# Fitting a nanobody to a PIN domain surface

A surface that mixes greasy side chains, charges and exposed backbone makes competing demands on a binder. Nonpolar patches need close cover, while any polar group taken out of water needs a new partner. The site considered here, on a PIN domain-containing protein from Candidatus Shapirobacteria, poses this problem across its helices and neighboring loops.

Target sequence: MTKKYLLDTNILIDLGRKETSVIKLLEKINIEECEICSIVTAEYFQGLYMAKNINFERDWYRKFIEAGEMKILPFDEKCAKKYGEIQAKYLKLGKLRPLFDLVIASVCMVNNLTLVTKNVKDFEMIERLKIYKEK

Starting nanobody (VHH): QVQLVESGGGLVQAGGSLRLSCAASGIIFSIHIMAWYRQDPGKQRALVARILIRGSTKYDDSVKGRFTISRDNAKNTVHLQMNSLKPEDTAVYYCNADSILINVDYWGQGTQVTVSS

All structures are computed, as is every verdict on whether an edit strengthens, weakens or maintains binding; nothing was measured. Residues are numbered sequentially along each chain, without an antibody numbering scheme. Target residues are always labeled as such, and all others belong to the nanobody.

In the starting model, the binding loop CDR1 lies near target Glu27 and Ile31. CDR2 meets target residues 31–35 and 67–69, while CDR3 reaches target Leu15, Lys18 and the helix bearing Trp60, Lys63 and Phe64. Each trial modifies the running best and is compared with it.

## Trial 1: L52Y

L52Y is expected to reduce affinity. Leu52, in CDR2, rests against target Ala67 and Glu69, whereas the tyrosine variant cannot be placed reliably. A rigid, hydroxyl-bearing ring may fit this spot less well than leucine. The starting design remains the running best.

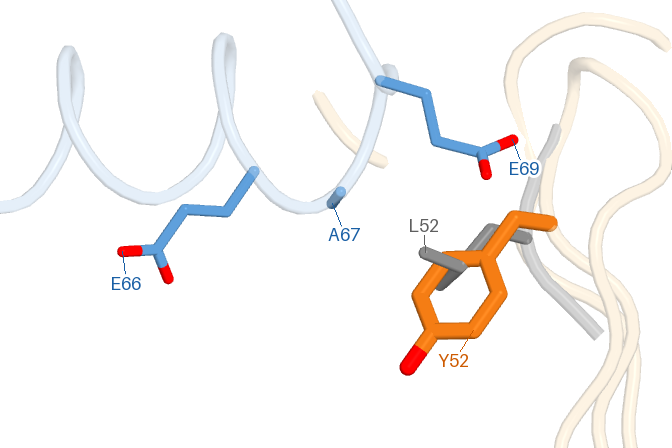
L52Y near target Glu66, Ala67 and Glu69, with the old side chain gray, the new one orange and target residues blue. Dashes in these pictures mark polar contacts in a single prediction; the discussion ignores those that don't recur across predictions.

## Trial 2: I31A, R54K, I102W

With I31A, R54K and I102W together, predicted binding is improved. In CDR3, Trp102 keeps isoleucine's contact with target Lys18, reaches target Ile23 and hydrogen-bonds to the backbone of target Leu15. An indole offers both a broad face and an NH donor, which plausibly suits this mixed patch.

In CDR2, Lys54 retains arginine's salt bridge to target Glu35 and its bond to the backbone of target Cys34. It gives up backbone bonds to target Ile31, Glu32 and Gly68, but its side chain now bonds to the backbone of target Glu69. In CDR1, Ala31 only grazes target Ile31, which isoleucine covered. Elsewhere, Ile28 leaves target Glu27 and Ile100 leaves target Phe64. No single edit can be credited, and all three enter the running best.

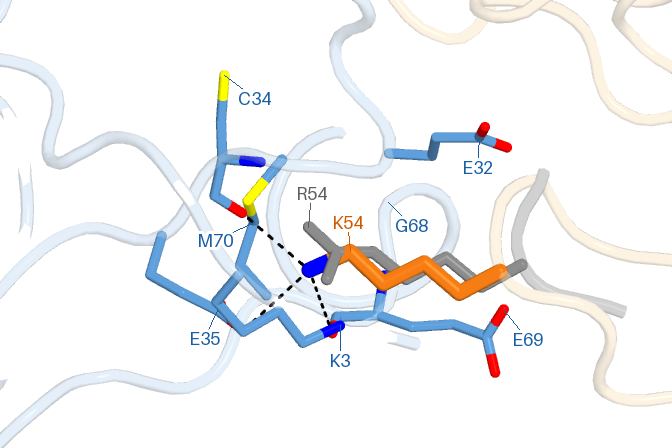
R54K among target Glu32, Cys34, Glu35 and Glu69.

## Trial 3: L52V

The L52V variant scores far below the running best. Its binding position is uncertain, but valine is shorter than leucine and may fail to span target Ala67 and Glu69. Since tyrosine also fares worse, shape seems to matter here, and Leu52 stays.

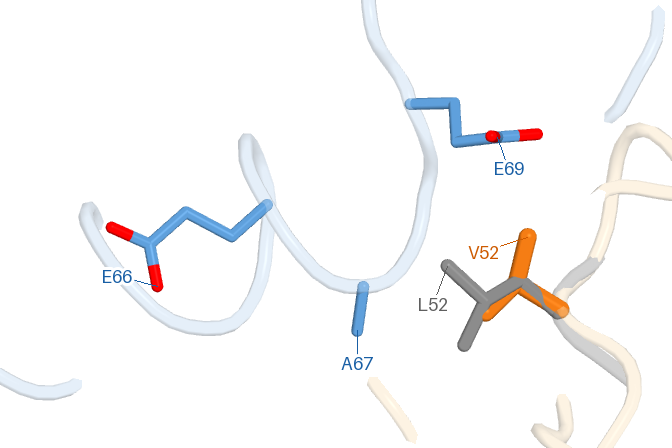
L52V beside target Glu66, Ala67 and Glu69.

## Trial 4: I28V, D98E, S99G

Combining I28V, D98E and S99G is expected to hurt considerably. Val28 touches target Leu26 as Ile28 did, and the salt bridge from position 98 and backbone bond from position 99 to target Lys63 both survive. Leu101 and Asn103 even gain contacts, although Leu52 loses target Ala67. These modest shifts do not explain so large a drop. The edits are discarded.

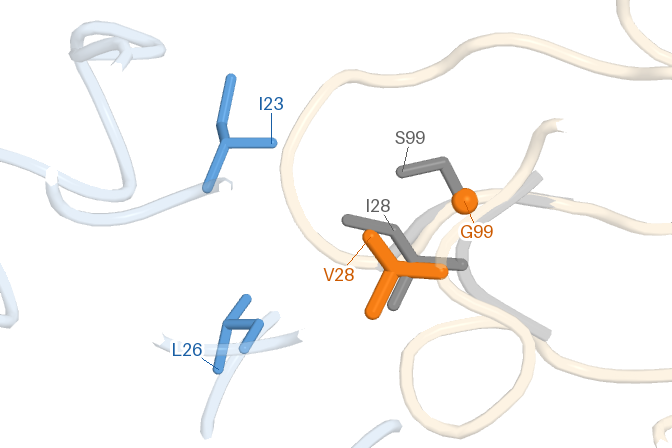
I28V and S99G, with target Ile23 and Leu26.

## Trial 5: S30D

S30D is expected to make a much weaker binder. Ser30, in CDR1, skims target Asn30 and Ile31; aspartate presses against the former and hydrogen-bonds to the latter's backbone. The cost of partly burying a carboxylate near the acidic target Glu32 may outweigh the added contact. Serine is retained.

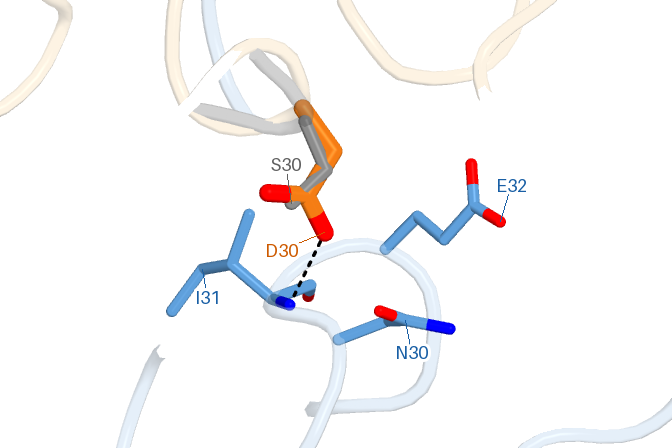
S30D next to target Asn30, Ile31 and Glu32.

## Trial 6: K54G

Predicted binding is sharply reduced by K54G, and the model finds no dependable placement. Lys54 lies along target Glu32 and Glu69, pairs with target Glu35 and donates hydrogen bonds to the target backbone. Glycine offers neither the reach nor the charge, which probably explains the loss. Lysine stays.

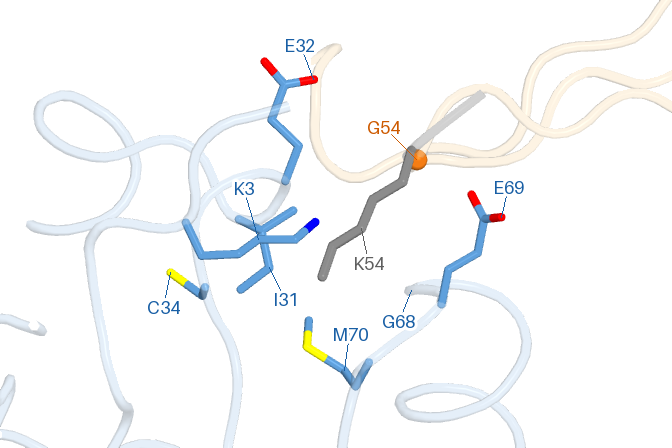
K54G laid onto the earlier design's pose, near target Glu32, Cys34 and Glu69.

## Trial 7: S99R

S99R scores far below the running best, leaving the complex poorly defined. Ser99 bonds to target Lys63 through its backbone, so the direct contact needs no long side chain. Arginine may crowd CDR3 or bring unwelcome charge near that lysine. The edit is dropped.

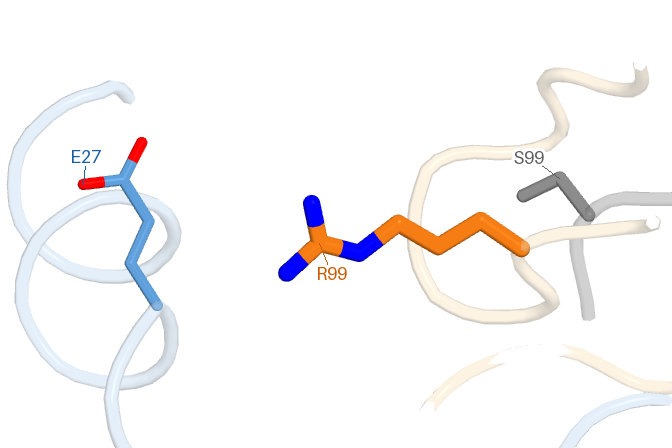
S99R, shown with target Glu27.

## Trial 8: L52F, I53T, L101I

The set L52F, I53T and L101I is expected to reduce affinity greatly. Phe52 keeps leucine's partners. Thr53 gains a hydrogen bond to the backbone of target Gly68 but loses target Ile31. Ile101 still bonds to target Trp60 through its backbone, yet abandons target Leu15 and Phe64. Although Ile100 picks up target Phe64, Trp102 loses its bond to target Leu15. Poorer nonpolar cover is a plausible cause, but the edits cannot be separated, and none is kept.

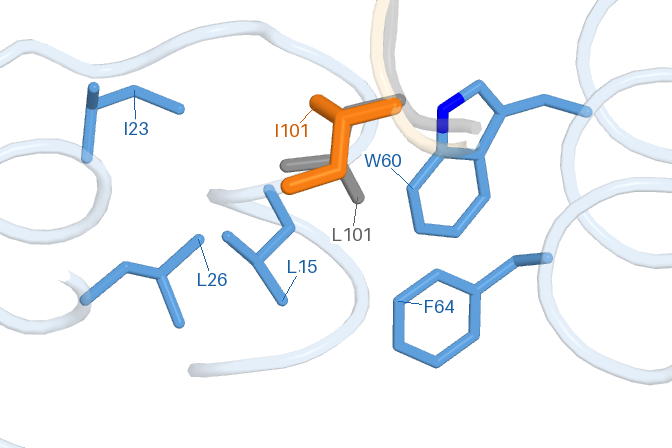
L101I facing target Leu15, Trp60 and Phe64.

## Trial 9: L52I, G55T, W102H

With L52I, G55T and W102H, predicted binding falls steeply and no trustworthy arrangement emerges. Two bulky, β-branched residues enter CDR2, where Leu52 and the Gly55 backbone met target Glu69. Histidine also offers less surface than tryptophan to target Lys18 and Ile23. Any of these could contribute, and the running best stands.

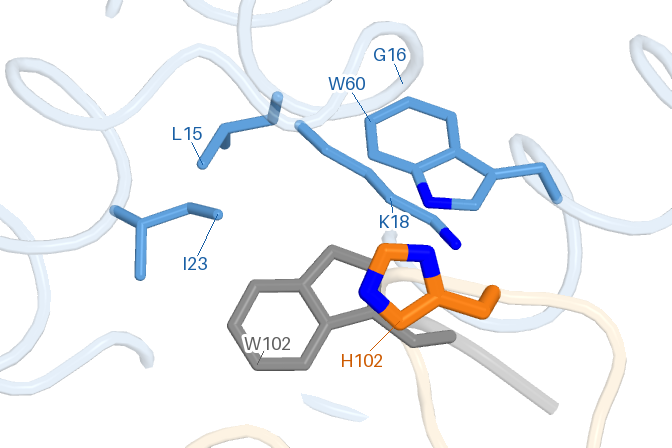
W102H near target Leu15, Lys18 and Ile23.

## Trial 10: I53V

I53V is expected to enhance affinity. Ile53 contacts target Ile31 and Gly68. Valine gives up target Ile31 but nestles against target Glu32, Ala67 and Gly68, and its backbone forms a hydrogen bond with that of target Ala67. Removing one carbon apparently lets CDR2 settle closer while the side chain stays nonpolar. The Lys54 side chain loses its bond to the backbone of target Glu69, seemingly an affordable price. Val53 joins the running best.

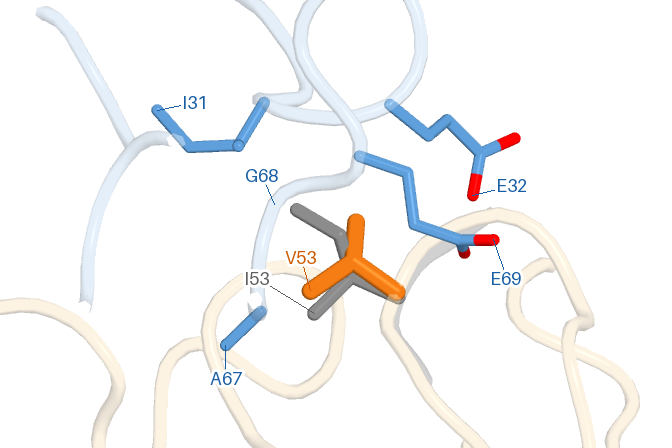
I53V amid target Ile31, Glu32, Ala67 and Gly68.

## Trial 11: K54Y, S99W, I100K

Together, K54Y, S99W and I100K score far below the running best and yield no reliable model of the complex. Tyrosine cannot reproduce the salt bridge to target Glu35, tryptophan adds bulk to CDR3, and lysine puts a charge where Ile100 covered target Ala67. Each is a possible liability, and all are set aside.

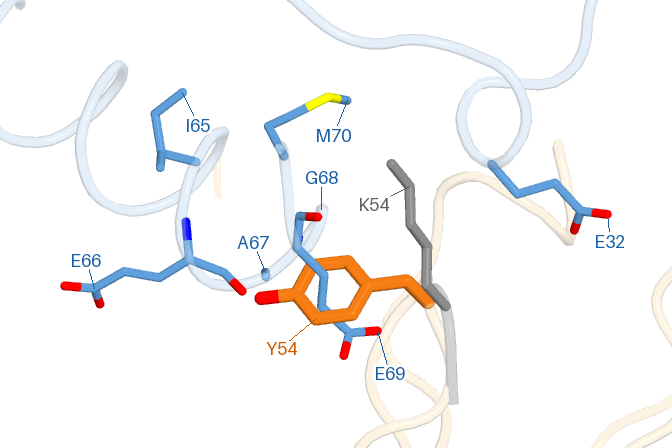
K54Y laid onto the earlier design's pose, near target Glu32, Gly68 and Glu69.

## Trial 12: S30Y, A31K, L101S

S30Y, A31K and L101S are expected to hurt binding badly, with the nanobody's position left in doubt. Large residues replace small ones that only brushed the region around target Ile31. Serine, meanwhile, lacks the hydrocarbon with which Leu101 covered target Leu15 and Phe64. Either crowding or lost cover could be responsible. Nothing is carried forward.

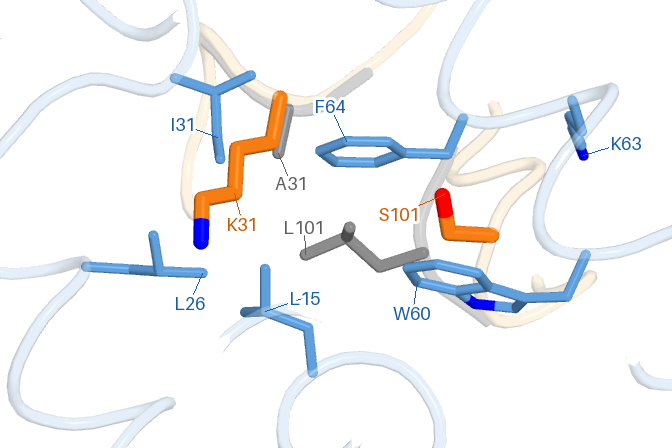
L101S and A31K laid onto the earlier design's pose, with target Leu15, Ile31 and Phe64.

## Trial 13: L52F, S99K, I100V

The variant carrying L52F, S99K and I100V is expected to be a far weaker binder, and its placement is unresolved. Positions 52 and 100 both rested on target Ala67, and both change shape. Lys99 may repeat the difficulty of arginine near target Lys63. The running best is unchanged.

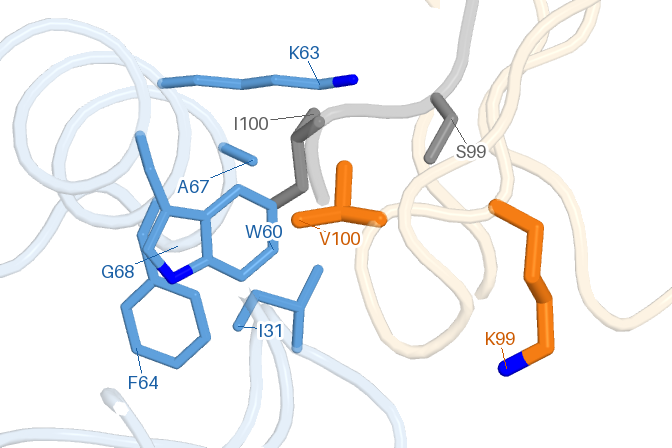
I100V and S99K near target Lys63, Phe64 and Ala67.

## Trial 14: L52F, G55L, D98F

Predicted binding is much reduced by L52F, G55L and D98F. Phe52 again keeps leucine's partners, but Leu55 loses glycine's backbone bond to target Glu69. Phe98 has no lasting contact to replace the salt bridge with target Lys63, and Val53 parts from target Ala67. New contacts by Ile28, Lys54 and Leu101 apparently do not compensate, so the edits are rejected.

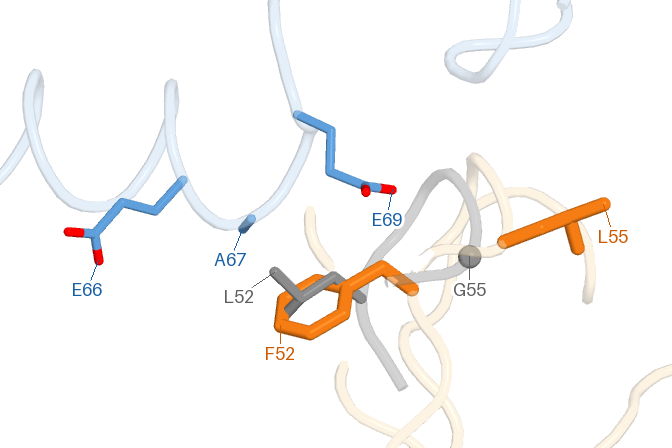
L52F and G55L beside target Glu66, Ala67 and Glu69.

## Trial 15: S99G

S99G alone scores below the running best. The backbone bond to target Lys63 persists, Asn103 adds a bond to that lysine, and Lys54 regains its bond to the backbone of target Glu69. The contacts therefore do not explain the decline. Glycine may make CDR3 too flexible, whereas larger residues may crowd it. Ser99 stays.

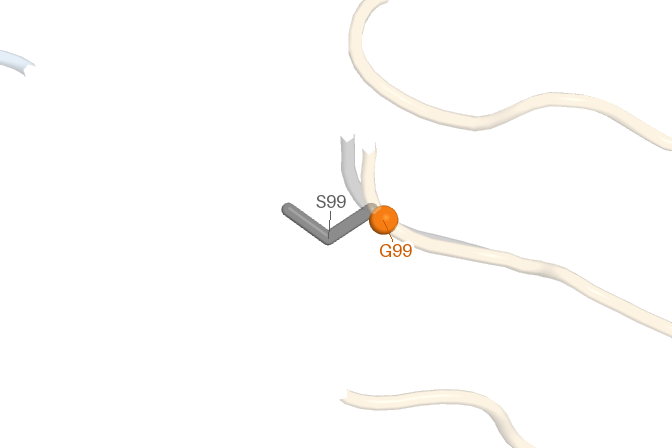
S99G, with no target residue close enough to be drawn.

## Trial 16: S30G, S56P, W102D

S30G, S56P and W102D are expected to lower affinity substantially. Gly30 remains peripheral, while proline, lacking both an amide hydrogen and a hydroxyl, loses Ser56's bonds to target Glu69. Asp102 gains a salt bridge to target Lys18 and a backbone bond to target Lys63, but surrenders target Leu15 and Ile23. Leu52 and Val53 also leave target Ala67. The new charge pair does not rescue this combination, which is discarded.

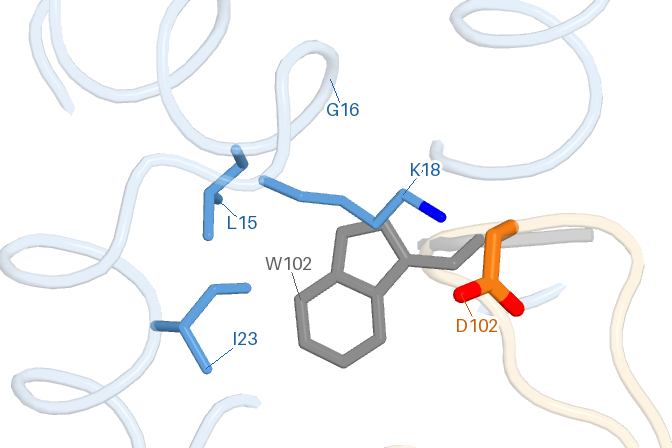
W102D near target Leu15, Lys18 and Ile23.

## Trial 17: L52V, S56N, W102Y

The combination of L52V, S56N and W102Y scores far below the running best, without a credible binding position. Asparagine and tyrosine might not reproduce the bonds of Ser56 to target Glu69 and Trp102 to target Leu15. However, L52V was already very costly alone, so little can be inferred about its companions. None is adopted.

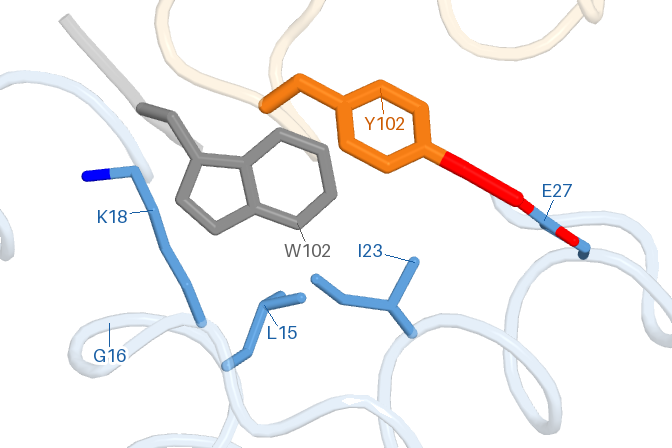
W102Y beside target Leu15, Lys18 and Ile23.

## The resulting design

The overall best comes from trial 10 and carries I31A, I53V, R54K and I102W. Its predicted binding is far better than that of the starting nanobody, although the modelled interface is only moderately certain.

Final sequence: QVQLVESGGGLVQAGGSLRLSCAASGIIFSAHIMAWYRQDPGKQRALVARILVKGSTKYDDSVKGRFTISRDNAKNTVHLQMNSLKPEDTAVYYCNADSILWNVDYWGQGTQVTVSS

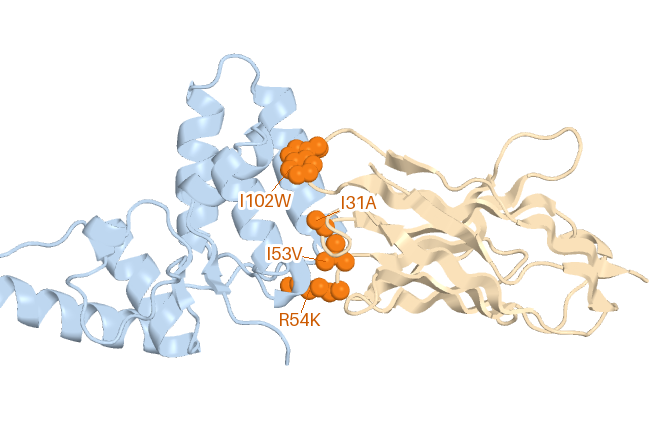
The whole final complex, with the target pale blue, the binder pale orange and side chains that differ from the start as orange spheres.

## What this target asks of a binder

The predictions favor a close-fitting CDR2 against target residues 67–69. Single edits support leucine at 52, the compact, nonpolar valine at 53, and a long, positive side chain at 54 that reaches target Glu35. Gly55 and Ser56 supply hydrogen bonds to target Glu69, though they were changed only in combinations.

In CDR3, the favored pattern places Asp98 and Ser99 at target Lys63, Ile100 over target Ala67, Leu101 against target Leu15 and Phe64, and Trp102 across target Lys18 and Ile23. Of these, only Ser99 was tested in isolation.

The predictions argue against tyrosine or valine at 52, glycine at 54, arginine or glycine at 99, and aspartate at 30. An extra hydrogen bond or salt bridge is no guarantee of improvement here: the favored designs hold their polar contacts while keeping the neighboring nonpolar surface covered.